# Building an antibody against HicA, one variant at a time

The target is the mRNA interferase HicA from Actinomycetes, and the binder is an antibody Fv. Residues are numbered sequentially along each chain, with H: for heavy and L: for light.

Target sequence: MKLDKLIRTLRKIAKSHGAELVLVRHGASHDVVRLGTVQFTIPRHREINERTAKAIIRIAEGACR

Starting binder: VH: EVQLQQSGAELVRPGSSVKISCKGSGYTFTSILFNWVKQRPGQGLEWIGQIYLGDGDINYNGKFKGKATLTADKSSSTAYMQLSSLTSEDSAVYFCASSTNNYGDVLAFWGQGTSVTVSS VL: DIVLTQSPASLTVSLGQRATISCRASESVSRPYSNNLHWYQQKPGQPPKLLIYRVSRLASGIPARFSGSGSRTDFTLTINPVEADDVATYYCQQTFSVPYTFGGGTKLEIK

Backbone model:
Amino acid sequence: MKLDKLIRTLRKIAKSHGAELVLVRHGASHDVVRLGTVQFTIPRHREINERTAKAIIRIAEGACR
Amino acid sequence: EVQLQQSGAELVRPGSSVKISCKGSGYTFTSILFNWVKQRPGQGLEWIGQIYLGDGDINYNGKFKGKATLTADKSSSTAYMQLSSLTSEDSAVYFCASSTNNYGDVLAFWGQGTSVTVSS
Amino acid sequence: DIVLTQSPASLTVSLGQRATISCRASESVSRPYSNNLHWYQQKPGQPPKLLIYRVSRLASGIPARFSGSGSRTDFTLTINPVEADDVATYYCQQTFSVPYTFGGGTKLEIK
């Protein structure tokens, strides 16, 4: 999955629940982000492994419940 | 409440080094992201870099690579910045500033500043 | 590096008037995440103080007469009404891209 598509998906999840996807800090090879009260990481690569992308989406969906 | 206490003013000679400190309180250890900012007399603000106390990750402004070295001590919740090969251009007030995960990467809390004077 | 251009460099307003400060970014600071543009106030001999974060969010303890707006490259800090306590220099900052950068500052004075 393209990084841009993953981020658009996460922002859509956030918006649908009245939340915002916030950049907490830049890490060495990843961005640390927060959605609601849940903090997680996004790899800084143009292409994201599909298993990794699905796991990140699940985290974001869980943060909004 | 988060508080940042910086070390005292420094009067140093050209070519030497100085190490200034910033001690955080009111934080949990893993939530402190220390930023360093330079301000020359009568001038604006310039971001030097940041260090995350939780894992030691560092980002530098490339302009300050080789000039500034950021370190931290988790046990004392203290960040350090060493400035090397000092010149008159390094005479400034140096601020540490921090955020928590709640604000994101925003300079929500500021130290009092440390004046560094490089005199020939 | 993202350059932030503030205008005006200084402005003088009467008490009770509106002050408007502009910050223009050389690149968009709205993507891929949220808007990463912040505003600080600095009085002489003091550290900067956070006023507004992520364009329009009021920092804790900051009066509602401060407000922010804008998107992508063009951002505005508004002080309305201006009070005597507002005499200071104001800086915008971006945290979208490393290195983080500040605007050149705007000095506000009361006539």
């Amino acid at each position: 999955m393209k990084l841009d598509k993953l981020i658009r998906t996460l922002r859509k999840i956030a918006k649908s629940h009245g939340a915002e996807l916030v950049l907490v800090r830049h890490g060495a090879s990843h961005d640390v982000v927060r959605l609601g009260t849940v903090q997680f990481t996004i790899p800084r690569h143009r292409e994201i492994n599909e298993r990794t992308a699905k796991a990140i989406i699940r985290i974001a969906e869980g943060a909004c419940r | 409440e988060v508080q940042l206490q910086q070390s005292g003013a420094e009067l140093v000679r050209p070519g030497s080094s100085v190490k200034i400190s910033c001690k955080g309180s009111g934080y949990t250890f893993t939530s402190i992201l220390f930023n360093w900012v330079k301000q020359r007399p009568g001038q604006g603000l310039e971001w030097i870099g940041q260090i995350y106390l939780g894992d030691g990750d560092i980002n530098y402004n490339g302009k300050f690579k080789g000039k500034a070295t950021l370190t931290a001590d988790k046990s004392s919740s203290t960040a350090y910045m060493q400035l090397s090969s000092l010149t008159s251009e390094d005479s400034a007030v140096y601020f540490c500033a921090s955020s928590t995960n709640n604000y994101g990467d925003v300079l929500a809390f500021w130290g009092q500043g440390t004046s560094v004077t490089v005199s020939s | 590096d993202i350059v932030l251009t503030q205008s005006p460099a200084s402005l003088t307003v009467s008490l009770g008037q509106r002050a408007t400060i502009s910050c223009r970014a050389s690149e968009s600071v709205s993507r891929p995440y949220s808007n990463n543009l912040h505003w600080y106030q600095q009085k002489p001999g003091q550290p900067p103080k956070l006023l507004i974060y992520r364009v329009s969010r009021l920092a804790s303890g900051i009066p509602a007469r401060f407000s922010g707006s804008g998107s992508r490259t063009d951002f505005t800090l508004t002080i309305n009404p201006v009070e005597a306590d507002d005499v200071a220099t104001y800086y915008c900052q971006q945290t979208f891209s490393v290195p983080y950068t500040f605007g050149g500052g705007t000095k506000l004075e009361i006539k």

The structures and binding effects described here are all computed predictions, not measurements.

## CDR-H3 and CDR-L1 across the strands

Would H:S31D, H:N101P and L:N36Q together be a step backward for this binder?

Result: No, a predicted step forward, and all three replacements enter the template. In CDR-H3, H:N101 hydrogen-bonds to the target's Q39 and, through its backbone, to R34; H:P101 gives those up and lies against R34 instead. In CDR-L1, L:N36 has no steady contact, while L:Q36 rests on the target's L23, perhaps because its side chain is longer. H:D31, in CDR-H1, touches nothing steadily, as H:S31 did. The three arrive together, so none can claim the gain.

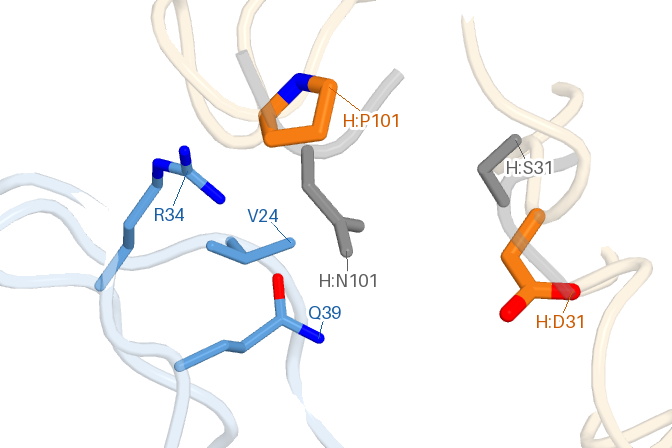
Close-up of H:N101P and H:S31D, old side chains gray and new ones orange, with target residues V24, R34 and Q39 in blue. Here and below, any dashes link polar atoms that lie close in one sampled model; the text follows the consensus of the predictions, so the two can differ.

In which direction do H:D55W, H:D105N, L:P32Q and L:Y33D push predicted binding?

Result: Sharply downward, so the template stays as it was. Before the change, H:D55 in CDR-H2 forms a salt bridge with the target's R25, and H:D105 in CDR-H3 sits on L23. In CDR-L1, L:P32 touches L3, while L:Y33 nestles among I7, L23, D31 and V33 and hydrogen-bonds to D31. The variant's own pose is too uncertain to read for contacts. One likely problem is L:Y33D, which puts a negative charge near the target's D31 in place of an aromatic ring.

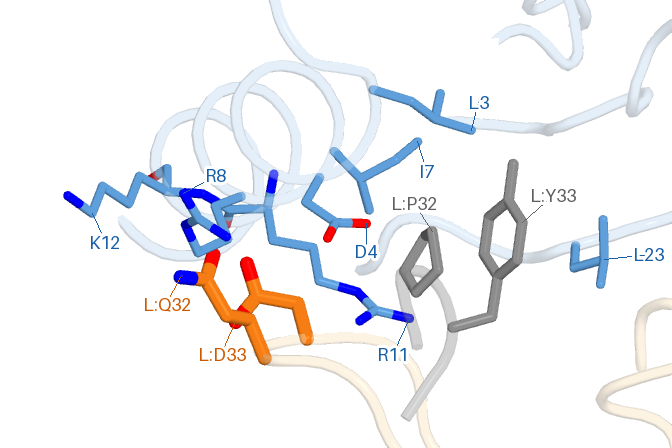
Close-up of L:Y33D and L:P32Q, the variant laid onto the earlier design's pose, with target residues including L3, I7 and L23.

## CDR-H2 facing R25 and H26

Do H:Q50R, H:Y52I and H:N59R, joined by H:N102R in CDR-H3, strengthen or weaken the complex with the target?

Result: They weaken it greatly, by prediction, and the template is kept. In the template, H:Y52 lies on the target's R25, the side chain of H:N59 hydrogen-bonds to the backbone of H26, and H:Q50 and H:N102 make only light contacts. The variant gets no trustworthy pose, so its new contacts are unknown. Three added arginines near the target's R25 and R34 probably bring charge repulsion, though the four replacements cannot be separated.

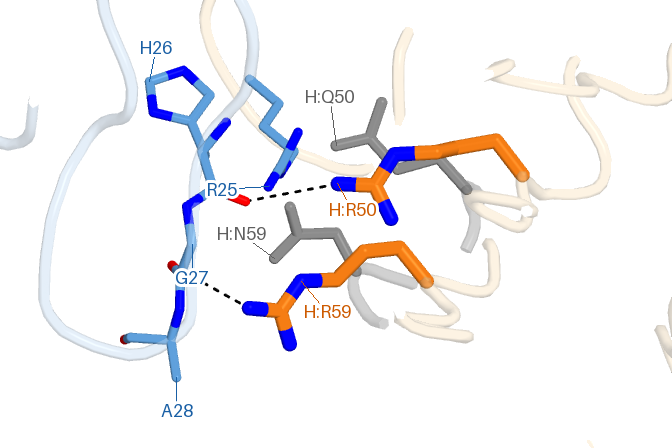
Close-up of H:N59R and H:Q50R, with target residues R25, H26, G27 and A28.

Would H:D55Q, made alone, be a step backward?

Result: Yes, binding is predicted to worsen, and H:D55 stays. The aspartate pairs with the target's R25 in a salt bridge; glutamine only grazes that arginine. H:L33 also loses its contact with R25, and H:D105 its contact with L23. The likely reason is charge: glutamine is polar but neutral, so it cannot replace the ionic attraction.

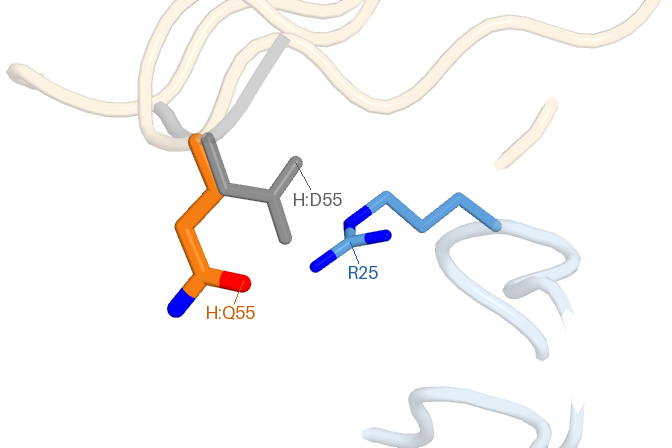
Close-up of H:D55Q beside the target's R25.

## CDR-L3 beside H26

In which direction does L:F96A push binding?

Result: Upward, according to the prediction, and L:A96 joins the template. This is a surprising place for a gain, since both the large phenylalanine and the small alanine make only slight contact with the target's H26. Elsewhere, L:R31 in CDR-L1 picks up a salt bridge with the target's D4. That may help, but the contacts at position 96 do not themselves explain the improvement.

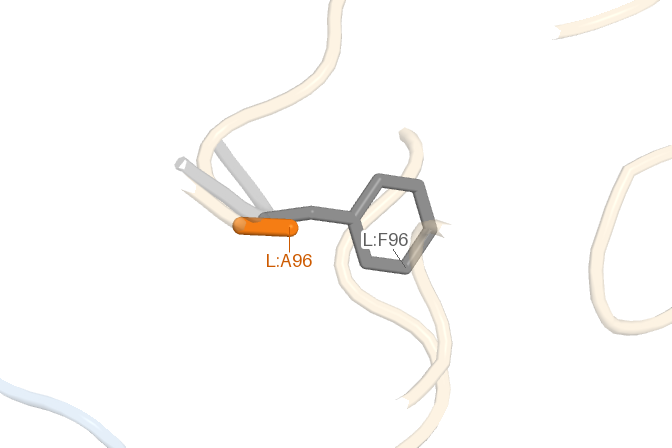
Close-up of L:F96A, with no target residue close enough to be drawn.

## The CDR-H3 tip and CDR-L1

Does H:T100D strengthen or weaken the complex with the target?

Result: Neither, by prediction, and the template keeps H:T100. Neither side chain has a steady target contact, which probably explains why the added charge matters so little. Nearby contacts do shift: H:P101 leaves R34, while H:D57 gains a hydrogen bond to the backbone of A28 and H:D105 comes to rest on R25.

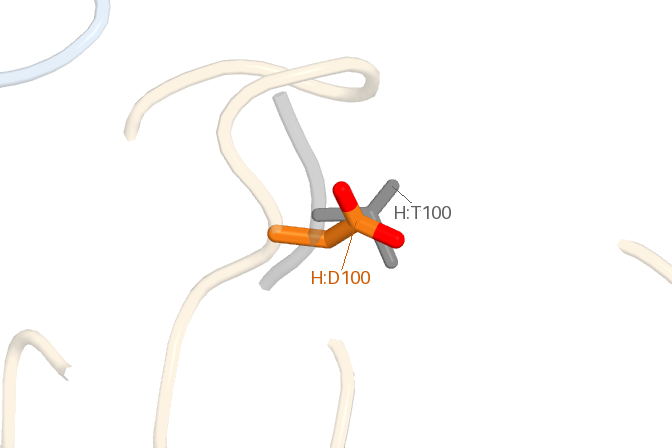
Close-up of H:T100D, with no target residue close enough to be drawn.

Would H:N102T, L:R31Y and L:P32L together be a step backward?

Result: Yes, predicted binding worsens, and none of the three is kept. L:R31 gives up its salt bridge with the target's D4; L:Y31 instead lies on L23, H26 and D31 and hydrogen-bonds to D31. L:L32 touches I7 where L:P32 touched L3, and H:T102 makes only slight contact with R34. Meanwhile L:Y33 loses L23 and D31 and turns up beside D4 and R8. Perhaps the bulky new tyrosine crowds it out, but the trio does not show which replacement is to blame.

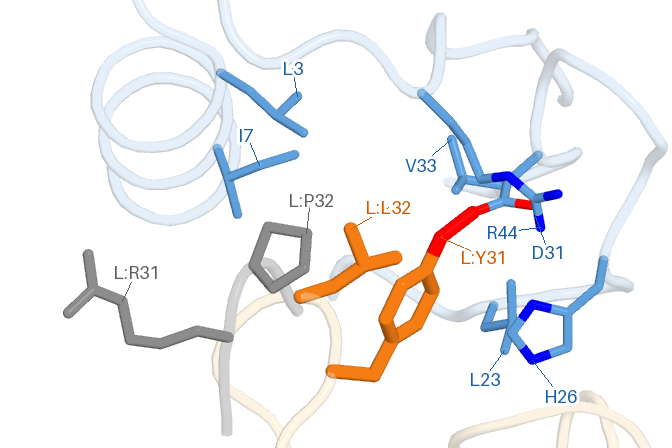
Close-up of L:P32L and L:R31Y, with target residues including I7, L23, H26 and D31.

In which direction do H:L33F, H:D105E, L:Y33F and L:S34L push binding?

Result: Far downward in the prediction, so the template holds. Many contacts survive. H:F33 sits more firmly on R25 than H:L33, H:E105 keeps its backbone hydrogen bond with L23 and adds side-chain contact there, and L:L34 still lies on R11. What disappears is the hydrogen bond from L:Y33 to the target's D31, since phenylalanine has no hydroxyl. That polar loss is a plausible contributor, but seems small for so large a drop.

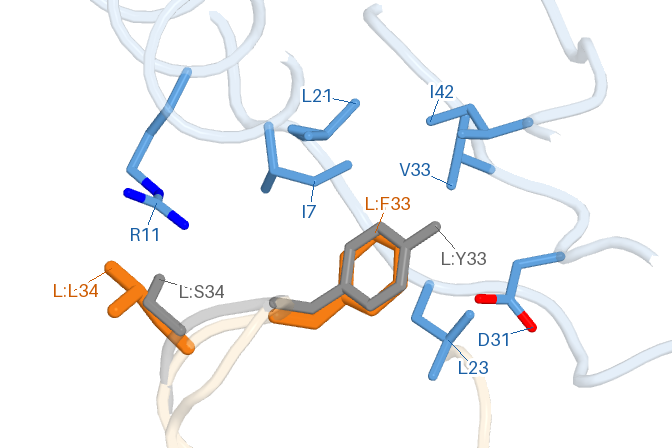
Close-up of L:Y33F and L:S34L, with target residues including I7, R11, L23 and D31.

Does H:G104M strengthen or weaken the complex with the target?

Result: It weakens it, by prediction, and the glycine remains. H:G104 only brushes V22, L23 and V24 from CDR-H3. H:M104 makes more local contact, lying on V24 and R25 with a backbone hydrogen bond to V24. Yet H:P101 loses R34, H:D105 loses its backbone bond with L23, and L:R54 loses its salt bridge with E20. The much larger side chain probably displaces its neighbors.

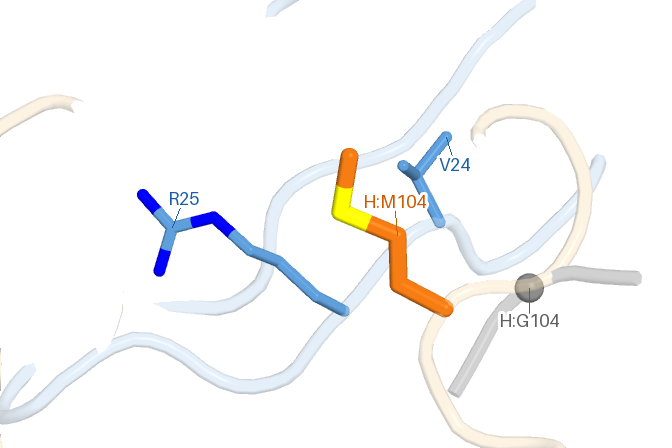
Close-up of H:G104M, the old binder laid onto the new pose, with target residues V24 and R25.

Would L:S34T be a step backward?

Result: No, more like standing still in the prediction; the template keeps L:S34. Both side chains rest on the target's R11 from CDR-L1, and threonine also hydrogen-bonds to it. The two are chemically close, each small with a hydroxyl, which likely explains the even outcome.

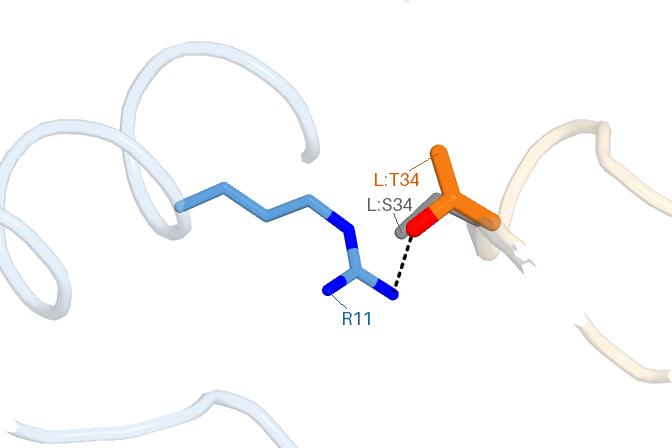
Close-up of L:S34T beside the target's R11.

## CDR-H3 over L23, with CDR-L1 at the helix

In which direction do H:D105T, H:V106A, L:P32L and L:V55A push binding?

Result: Upward, by prediction, and all four become part of the template. H:T105 keeps the backbone hydrogen bond with the target's L23 and adds contact with L23 and V24, where threonine's methyl group may suit these nonpolar neighbors. L:L32 moves from L3 to D4 and I7 and gains a backbone hydrogen bond to R11. H:V106A and L:V55A have no steady target contact before or after. The gain belongs to the set, not to any single member.

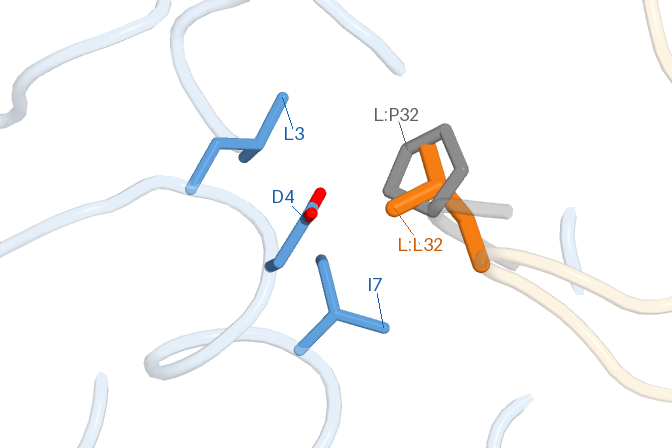
Close-up of L:P32L, with target residues L3, D4 and I7.

Do H:G104E, L:S30Y, L:R31M and L:Y33R strengthen or weaken the complex with the target?

Result: They weaken it severely, by prediction, and the template is unchanged. It has L:R31 paired with D4 and L:Y33 set among I7, L21, L23, D31 and V33, while H:G104 and L:S30 make only passing contact. The variant's pose is too doubtful to show what replaces these. L:Y33R probably hurts by putting a charged chain where an aromatic ring meets several nonpolar residues, though three other changes come with it.

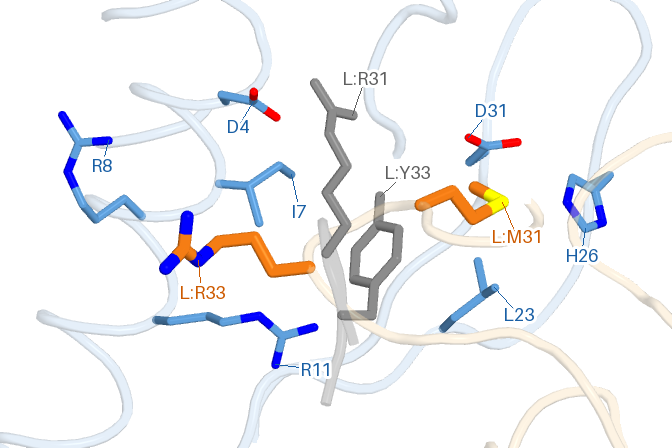
Close-up of L:Y33R and L:R31M, with target residues including D4, I7, L23 and D31.

Would H:T100E, H:N102T, L:R31Y and L:Y100L be a step backward?

Result: No, predicted binding roughly holds level, and the template stays. L:R31 loses its salt bridge with D4, but L:Y31 lies on L23, H26 and D31 and hydrogen-bonds to D31. L:Y100 in CDR-L3 hydrogen-bonds to H26 and rests on it; L:L100 just grazes it. H:E100 has no steady contact, and H:T102 has only a slight one with R34. Aromatic contact at L:31 may offset the lost ionic pair.

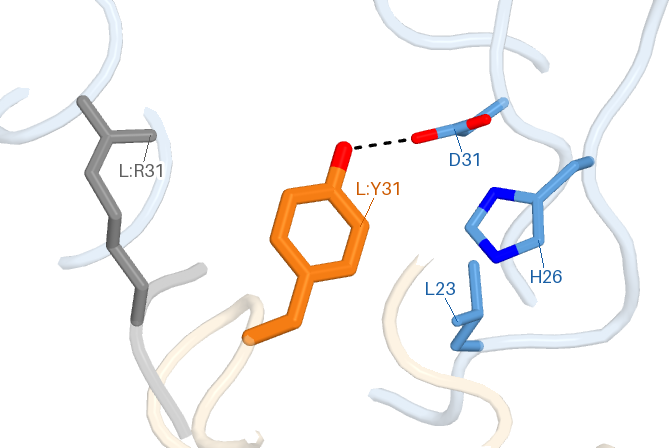
Close-up of L:R31Y, the old binder laid onto the new pose, with target residues L23, H26 and D31.

In which direction does H:S99T push binding?

Result: Nowhere much; the prediction stays put, and so does the template. Position H:99 in CDR-H3 has no steady target contact with either residue, and both are small and carry a hydroxyl. H:T105 does lose its backbone bond with L23 and its contact with V24, so the contacts alone would not foretell this level result.

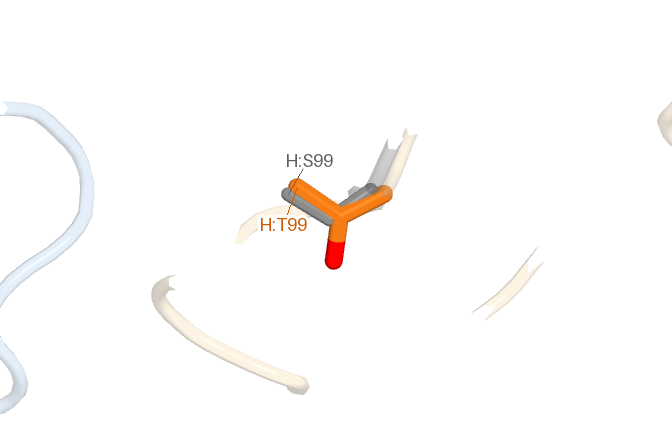
Close-up of H:S99T, with no target residue close enough to be drawn.

## CDR-L3, CDR-L1 and position H:105

Does L:Y100L, on its own, strengthen or weaken the complex with the target?

Result: It does neither, by prediction, and L:Y100 is retained. Tyrosine's hydrogen bond and ring contact with the target's H26 give way to a light touch from leucine. The backbone hydrogen bond to H26 passes from L:A96 to L:T95, so the loop still holds this histidine, which may be why so little changes.

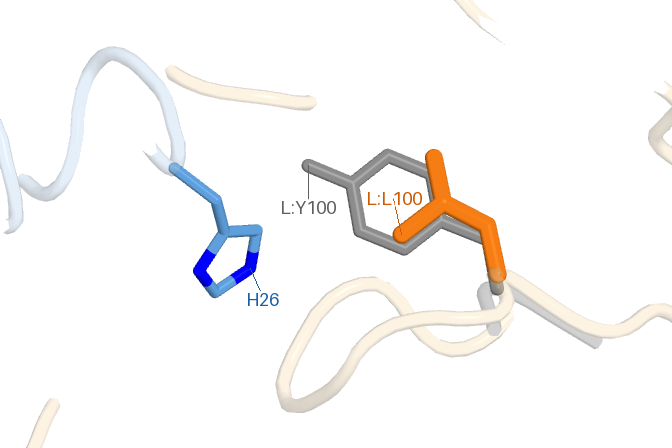
Close-up of L:Y100L beside the target's H26.

Would L:L32F, L:R57A and L:A96L together be a step backward?

Result: Yes, binding is predicted to worsen, and the template is kept. L:F32 touches L3 and I7 but loses D4 and the backbone hydrogen bond to R11. In CDR-L2, L:R57 has a salt bridge with the target's E20, and alanine leaves nothing in its place. L:L96 keeps the backbone hydrogen bond to H26. Losing a positive charge opposite E20 is a likely cost, but not an isolated one.

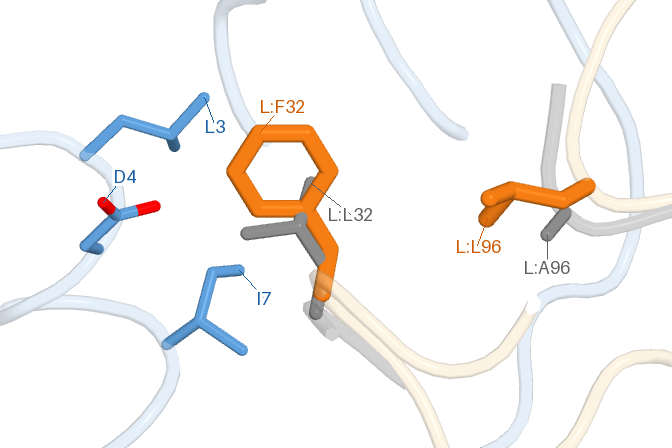
Close-up of L:L32F and L:A96L, with target residues L3, D4 and I7.

In which direction do H:A108V, L:R31Y and L:A59L push binding?

Result: Nowhere clear; predicted binding is about level, and the template stands. H:108 and L:59 have no steady target contact before or after. L:Y31 again exchanges the salt bridge with D4 for contact with L23, H26 and D31 and a hydrogen bond to D31. Aromatic and polar contacts may again make up for the lost charge pair.

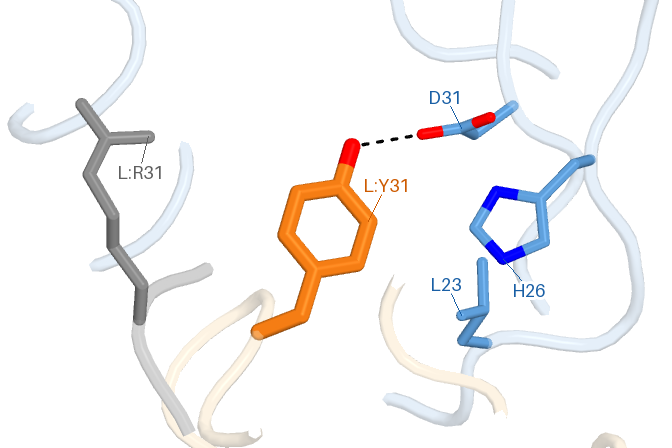
Close-up of L:R31Y, the old binder laid onto the new pose, with target residues L23, H26 and D31.

Does H:T105N strengthen or weaken the complex with the target?

Result: It weakens it, by prediction, and H:T105 stays. The backbone hydrogen bond with L23 survives, but the side-chain contacts with L23 and V24 are lost. Asparagine lacks threonine's methyl group, and its polar amide is probably a poorer match for these two nonpolar residues.

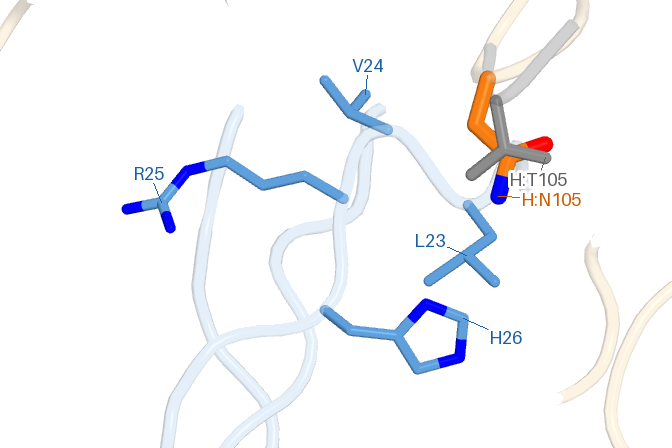
Close-up of H:T105N, with target residues L23, V24, R25 and H26.

## The best design

The overall best is the template as it now stands, with H:S31D, H:N101P, H:D105T, H:V106A, L:P32L, L:N36Q, L:V55A and L:F96A. It is predicted to bind far better than the starting design, and its modelled interface carries moderate confidence.

Best design: VH: EVQLQQSGAELVRPGSSVKISCKGSGYTFTDILFNWVKQRPGQGLEWIGQIYLGDGDINYNGKFKGKATLTADKSSSTAYMQLSSLTSEDSAVYFCASSTPNYGTALAFWGQGTSVTVSS VL: DIVLTQSPASLTVSLGQRATISCRASESVSRLYSNQLHWYQQKPGQPPKLLIYRASRLASGIPARFSGSGSRTDFTLTINPVEADDVATYYCQQTASVPYTFGGGTKLEIK

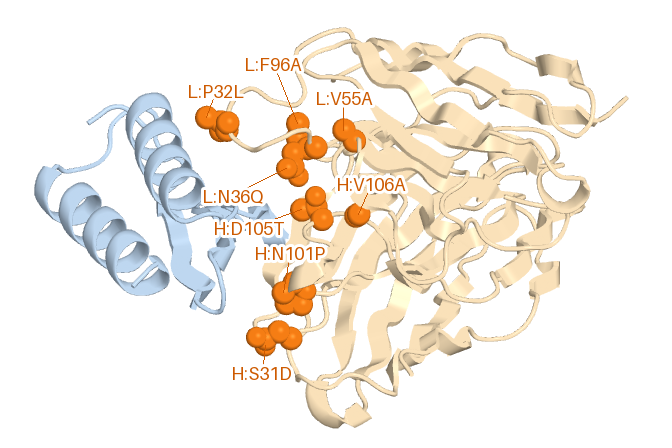
The whole final complex, target pale blue and binder pale orange, with side chains that differ from the start as orange spheres.

## What this target wants from a binder

The predictions favor negative charge in CDR-H2 facing the target's R25. H:D55 is the clearest case, since neutral glutamine alone costs binding. H:D57 also pairs with R25 but was never varied. Extra arginines around this basic patch look unwise, though they were tried only as a group.

On the light chain, the target's E20 calls for positive charge, supplied by L:R54 and L:R57; the evidence for L:R57 comes from a mixed variant. L:Y33 appears to want both its ring, among I7, L21, L23 and V33, and its hydroxyl, near D31. Phenylalanine, aspartate and arginine there all appear in much weaker variants, but never alone.

Over L23 and V24, H:105 favors threonine over asparagine, and H:104 favors glycine over bulky methionine. At L:96, small alanine beats phenylalanine. Leucine at L:32 has a mixed history, appearing in both a better and a worse variant.

Other positions are more forgiving. L:S34 accepts threonine, L:Y100 accepts leucine, and H:99 and H:100 tolerate the single changes tried. L:31 can apparently use arginine toward D4 or tyrosine toward D31, depending on its companions. The broad lesson is to match charge at R25 and E20, keep the L:Y33 pocket aromatic, and avoid bulk where CDR-H3 runs close to the strand.